# Antibody recognition of a clostridial PIN-family protein

The target was a putative toxin-antitoxin system toxin component of the PIN family, from Clostridia.

Target sequence: MRVVVDTNVFINGIFKKDSFAKAIFNLKSLNKISFVMNKEMQNELLVTFGNILLEAIKRIDSKKDFNIFPLMATLSKCLWQVEEIDHIINTDYCKDDKSDNKFIDCCIDGNVKYLITQDKHINSAGDKIKKEHDIEVLSPMQFYYKYSRHQL

Starting antibody Fv, each chain numbered sequentially: VH: QVQLVQSGGGVVQPRRSLRLSCAASGFTFSDFSMHWVRQAPGKGLEWVAVIRDGSESTYYADSVKGRFTVSRDNSKNTLYLQMNSLRAEDTSVYYCARQGQFSGGRRIYSIALDTWGQGTLVTVSS VL: QPVLTQPPSASGSPGQRVTISCSGSSSDSLGHRVNWYQQLPGTAPKLLIYSDNQRPSGVPDRFSGSKSGTSASLAISGLQSEDEAVYYCAARDKKSSLKWVFGGGTKLTVL

All structures and effects on binding described here were computed, not measured.

## The Ile89 patch and the Asp134 loop

Round 1 changed light His32 to Phe in CDR-L1, where the histidine had rested against target Ile89. The variant was a better predicted binder and became the current lead. Phenylalanine kept that contact and also reached target Ile108, so a nonpolar ring probably suited these aliphatic side chains better.

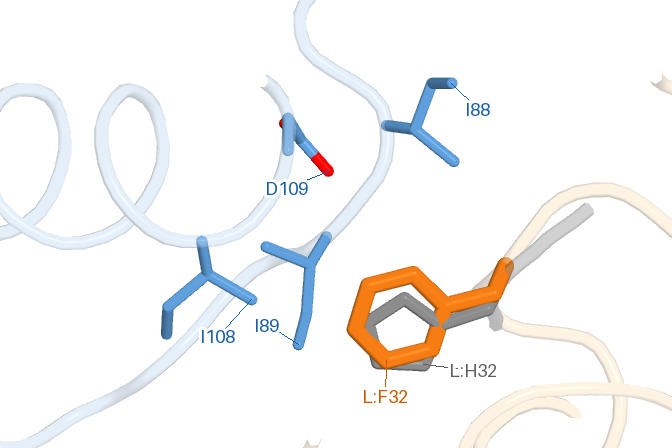
Light His32 (gray) to Phe (orange), with target Ile88, Ile89, Ile108 and Asp109 in blue. In every panel, a dashed line is a polar contact in that particular model; the text goes by what most predictions agree on, which may be fewer bonds.

Round 2 combined heavy Ser55 to Thr in CDR-H2 with heavy Gln101 to Trp in CDR-H3. The serine had hydrogen-bonded to target Asp134, while the glutamine had grazed target Asn111. Predicted affinity was higher, and both edits were kept. Threonine retained the bond and added packing against Asp134, tryptophan found no lasting partner, and heavy Arg52 gained a hydrogen bond to the Asn111 backbone. The heavy Asp53 backbone lost one to target Lys113. Threonine's extra methyl may have helped, but neither edit was tested alone.

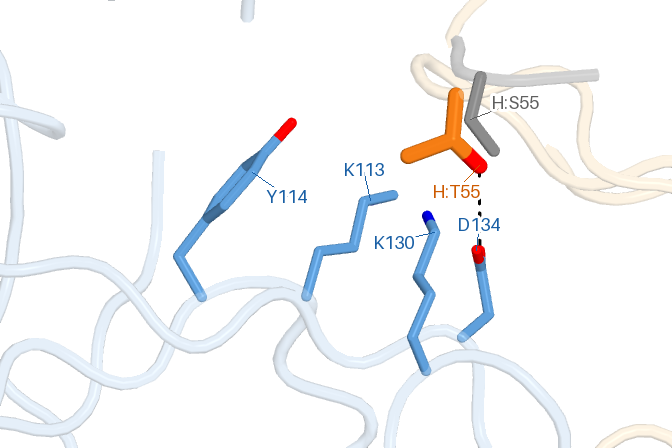
Heavy Ser55 to Thr, with target Lys113, Tyr114, Lys130 and Asp134.

## Around target Asp86 and Ile108

Round 3 changed light Arg33 to Val. This CDR-L1 arginine had formed a salt bridge with target Asp86 and lain against target Ile88. The predicted effect was strongly negative, and the edit was dropped. Valine only brushed Ile88, and heavy Arg107 lost packing with target Glu84 and Ile85. A short, neutral side chain apparently could not replace arginine's reach and charge.

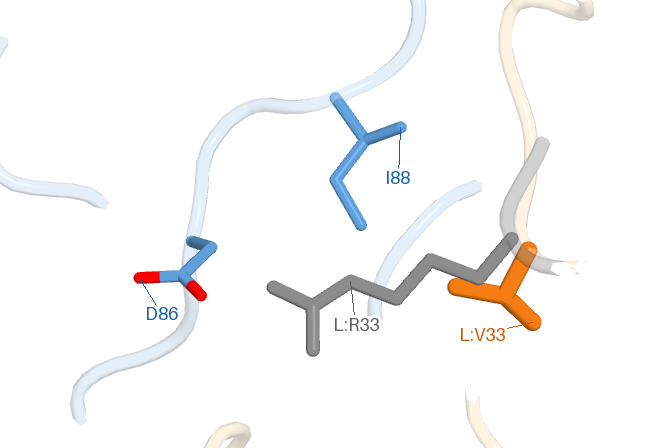
Light Arg33 to Val, with target Asp86 and Ile88.

Round 4 paired heavy Arg106 to Asn in CDR-H3 with light Arg92 to Met in CDR-L3. The former arginine had no persistent contact, while the latter had hydrogen-bonded to the target Ile108 backbone. The pair was far inferior by the score and was discarded. Asparagine skimmed target Asp86, methionine held no contact, and heavy Arg52 lost its bonds to the target backbone. Methionine's inability to donate a side-chain hydrogen bond was a plausible cause, though not an isolated one.

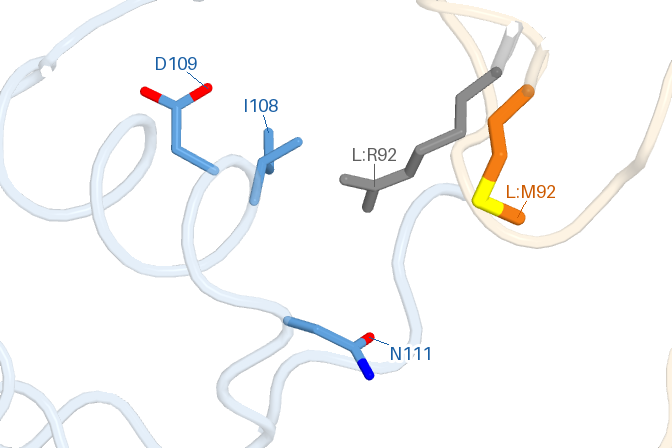
Light Arg92 to Met, with target Ile108, Asp109 and Asn111.

Round 5 returned light Phe32 to His, replacing the ring that met target Ile89 and Ile108. Predicted affinity was lower, so phenylalanine stayed. Histidine made only a glancing contact with target Ile88, supporting the idea that this patch preferred a nonpolar partner.

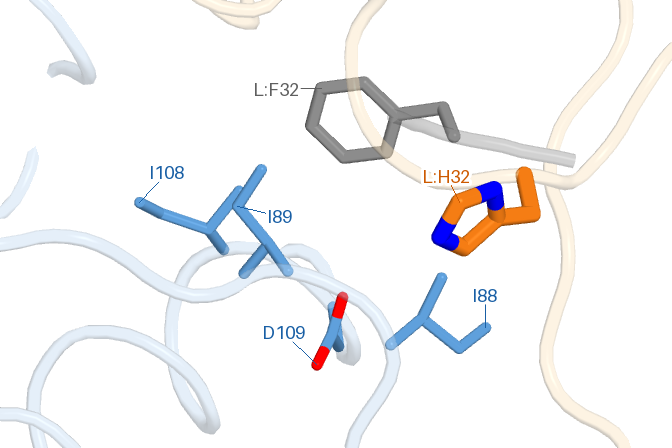
Light Phe32 to His, with target Ile88, Ile89 and Ile108.

## The light chain at target His133 and Ile89

Round 6 changed light Leu98 to Gly in CDR-L3, where leucine had nestled against target His133 and Asp134. The variant was a much poorer predicted binder and was set aside. It could not be placed reliably on the target, leaving its contacts unknown. Removing the side chain may have cost both packing and loop rigidity.

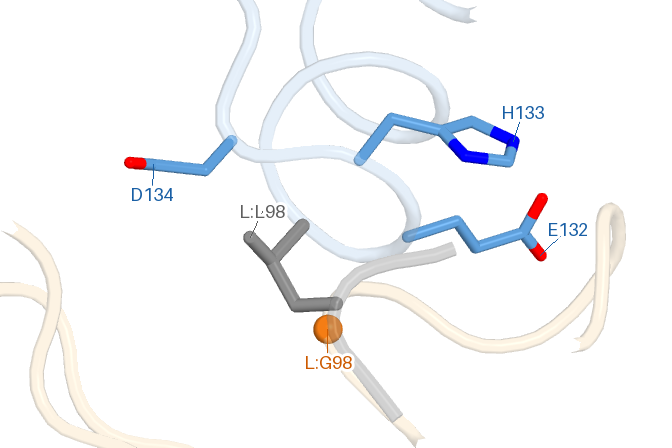
Light Leu98 to Gly, overlaid on the earlier design's pose, with target Glu132, His133 and Asp134.

Round 7 revisited the contact with target Ile89 and Ile108 by changing light Phe32 to Asn. This was predicted to destabilize the complex greatly, and the current lead stood. Asparagine merely grazed target Ile88, and heavy Arg107 lost some packing. The small, polar amide was probably a poor cover for the isoleucines.

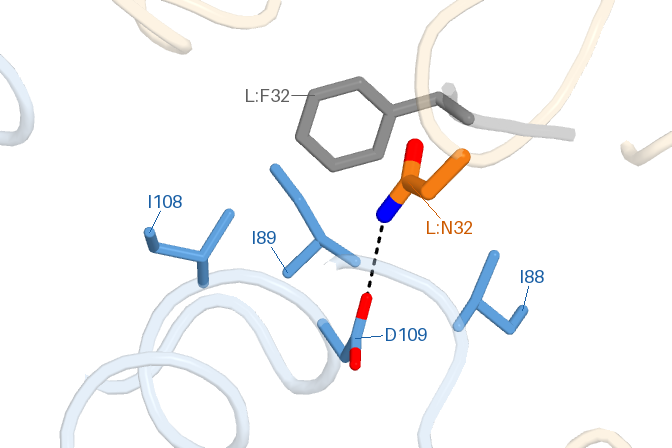
Light Phe32 to Asn, with target Ile88, Ile89 and Ile108.

Round 8 changed heavy Arg106 to His, at a position without a stable partner, and light Phe32 to Trp, opposite target Ile89 and Ile108. The predicted effect was negative, and neither edit was kept. Histidine remained unengaged and tryptophan met both isoleucines, so the contacts did not explain the decline.

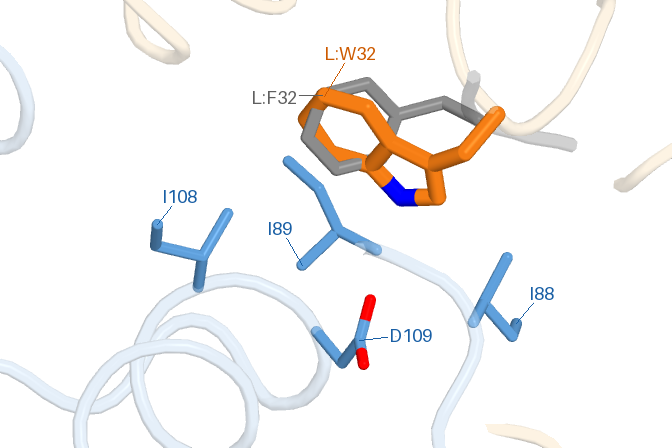
Light Phe32 to Trp, with target Ile88, Ile89 and Ile108.

## The heavy chain at target Asp134 and Asn111

Round 9 changed heavy Ser57 to Arg in CDR-H2. Serine had sat against target Asp134 and hydrogen-bonded to it. The variant was inferior by the score and was dropped. Arginine formed a salt bridge with Asp134 but also pressed against target Lys130, where repulsion between positive charges may have outweighed the gain.

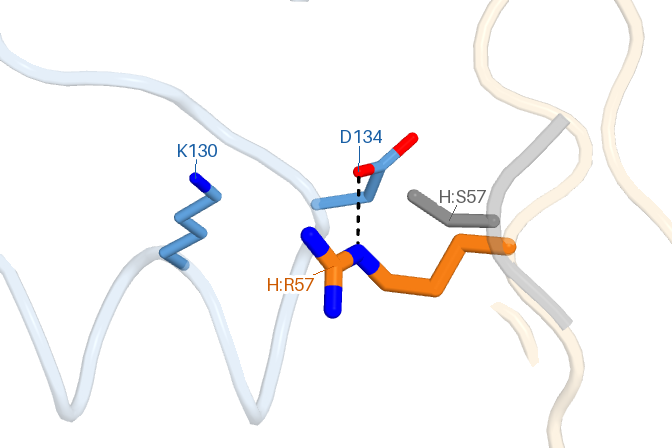
Heavy Ser57 to Arg, with target Lys130 and Asp134.

Round 10 combined heavy Arg52 to Lys in CDR-H2 with heavy Tyr109 to Leu in CDR-H3. The arginine had made a salt bridge with target Asp134 and hydrogen bonds to its backbone and to target Asn111. The tyrosine had hydrogen-bonded to target Arg2 and covered target Gly110 and Asn111. Predicted affinity was far lower, and both edits were rejected. No dependable binding geometry emerged. Lysine lacks arginine's branched array of donors and leucine lacks tyrosine's ring and hydroxyl, so either could have been responsible.

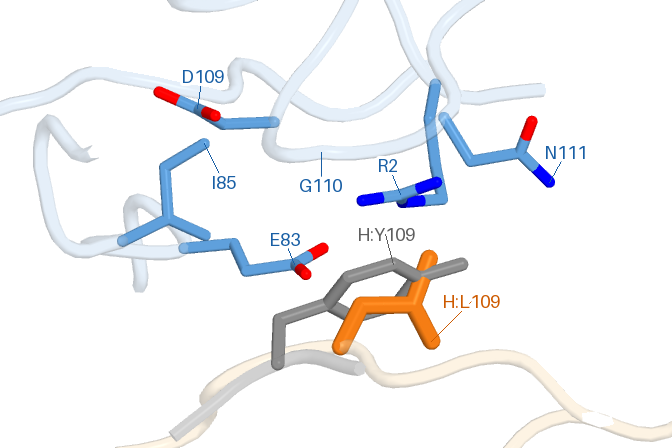
Heavy Tyr109 to Leu, with target Arg2, Gly110 and Asn111.

Round 11 changed heavy Ser57 to Gly, removing the hydroxyl that bonded to target Asp134. The result was a much poorer predicted binder, so serine stayed. Glycine made no consistent contact, and heavy Thr55 and Arg52 lost hydrogen bonds as well. Together with round 9, this suggested that a small, neutral donor supported a shared network around Asp134.

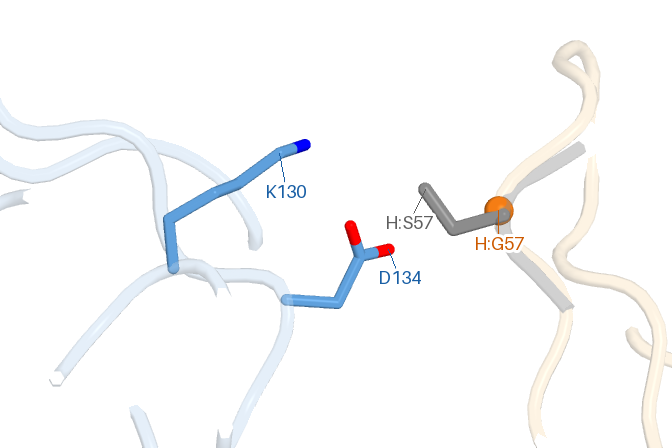
Heavy Ser57 to Gly, with target Lys130 and Asp134.

## The target loop from Glu84 to Ile89

Round 12 changed light Gly31 to Ala in CDR-L1, where glycine had faintly contacted target Ile88 and Ile89. The edit was predicted to stabilize the complex and joined the current lead. Alanine's contacts were equally faint and did not account for the gain. It may have restrained the loop beside light Phe32.

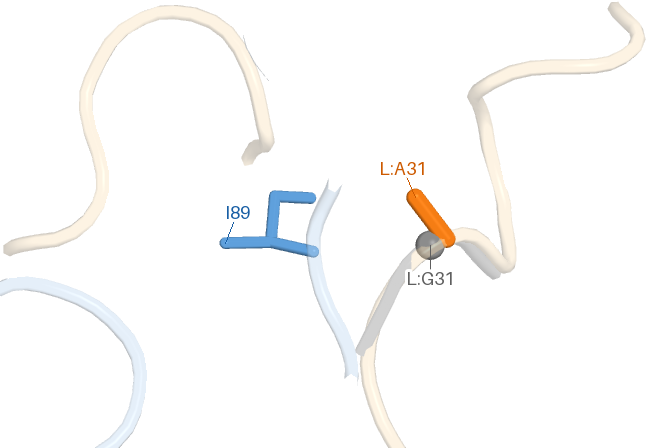
Light Gly31 to Ala, with target Ile89.

Round 13 paired heavy Arg107 to Gln with light Arg92 to Met. The CDR-H3 arginine had lain along target Glu84, Ile85 and Asp86, with a salt bridge to Glu84 and a main-chain hydrogen bond to Asp86. Light Arg92 had bonded to the target Ile108 backbone. The predicted effect was strongly negative, and the pair was discarded. The variant's placement was too uncertain to assign contacts. Both rounds containing light Met92 fared badly, which cast suspicion on it without isolating it.

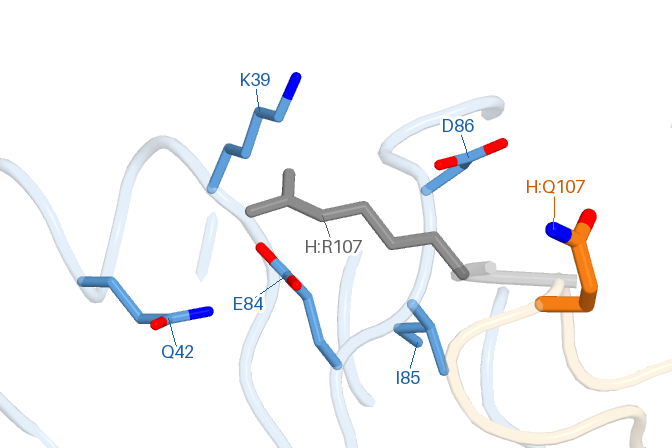
Heavy Arg107 to Gln, with target Glu84, Ile85 and Asp86.

## Contacts at target Lys113, Ile89 and Glu84

Round 14 changed heavy Thr55 to Pro. In the current lead, threonine touched target Lys113 and Asp134 and hydrogen-bonded to the latter. Predicted affinity was lower, and threonine was retained. Proline met target Leu152 instead, while heavy Arg52 lost its bonds to the target backbone. A rigid residue without a hydroxyl probably disturbed the Asp134 network.

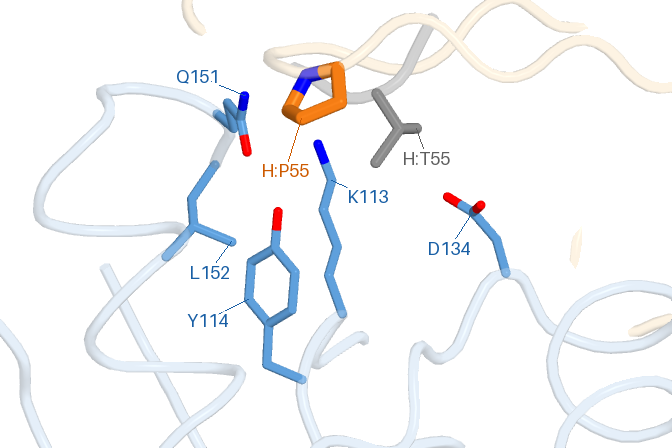
Heavy Thr55 to Pro, with target Lys113, Asp134 and Leu152.

Round 15 changed light Phe32 to Gly, at the contact with target Ile89 and Ile108. The variant was far inferior by the score and was not kept. Only a marginal contact with target Ile88 remained there, presumably leaving the hydrophobic patch uncovered.

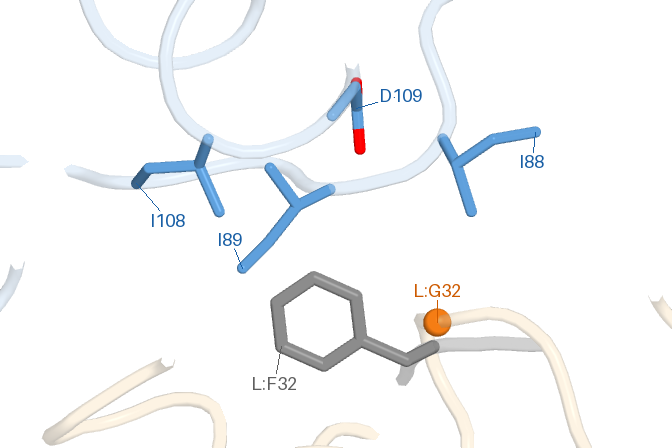
Light Phe32 to Gly, with target Ile88, Ile89 and Ile108.

Round 16 combined heavy Arg107 to Ser with light Phe32 to Leu. The arginine had spanned target Glu84 through Asp86, and the phenylalanine target Ile89 and Ile108. The variant was a poorer predicted binder, leaving the current lead unchanged. Serine only skimmed its loop, without the salt bridge, and leucine reached Ile89 but not Ile108. Shorter reach at either position could have explained the result.

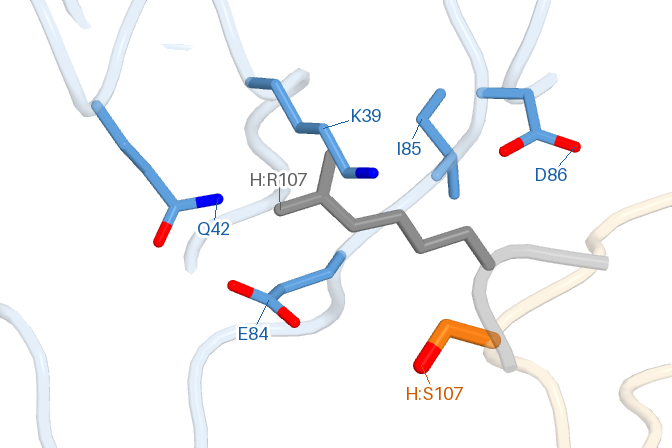
Heavy Arg107 to Ser, with target Glu84, Ile85 and Asp86.

## The whole interface

The best design came from round 12 and was a far better predicted binder than the starting antibody, with a confidently modelled interface. It carried heavy Ser55 to Thr, heavy Gln101 to Trp, light Gly31 to Ala and light His32 to Phe.

Its sequence: VH: QVQLVQSGGGVVQPRRSLRLSCAASGFTFSDFSMHWVRQAPGKGLEWVAVIRDGTESTYYADSVKGRFTVSRDNSKNTLYLQMNSLRAEDTSVYYCARQGWFSGGRRIYSIALDTWGQGTLVTVSS VL: QPVLTQPPSASGSPGQRVTISCSGSSSDSLAFRVNWYQQLPGTAPKLLIYSDNQRPSGVPDRFSGSKSGTSASLAISGLQSEDEAVYYCAARDKKSSLKWVFGGGTKLTVL

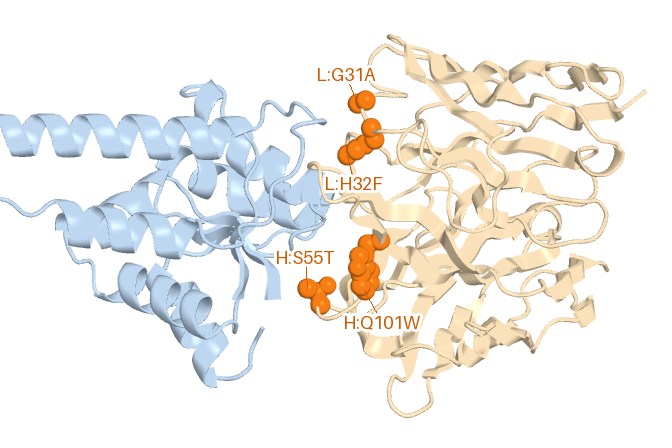
The final complex, with the target pale blue, the binder pale orange and side chains differing from the start as orange spheres.

On the light chain, the predictions favored phenylalanine at 32 over target Ile89 and Ile108, with alanine beside it at 31. They also favored a long, positive side chain at 33 for target Asp86 and leucine's bulk at 98 against target His133. On the heavy chain, they favored small hydroxyl-bearing residues at 55 and 57 around target Asp134. Paired edits gave less direct support for keeping heavy Arg52, Arg107 and Tyr109 and light Arg92, each of which supplied a salt bridge or hydrogen bond.

The predictions argued against small or polar residues at light 32, glycine in place of a contacting side chain, proline at heavy 55, and a positive charge at heavy 57 beside target Lys130, even when it brought a new salt bridge.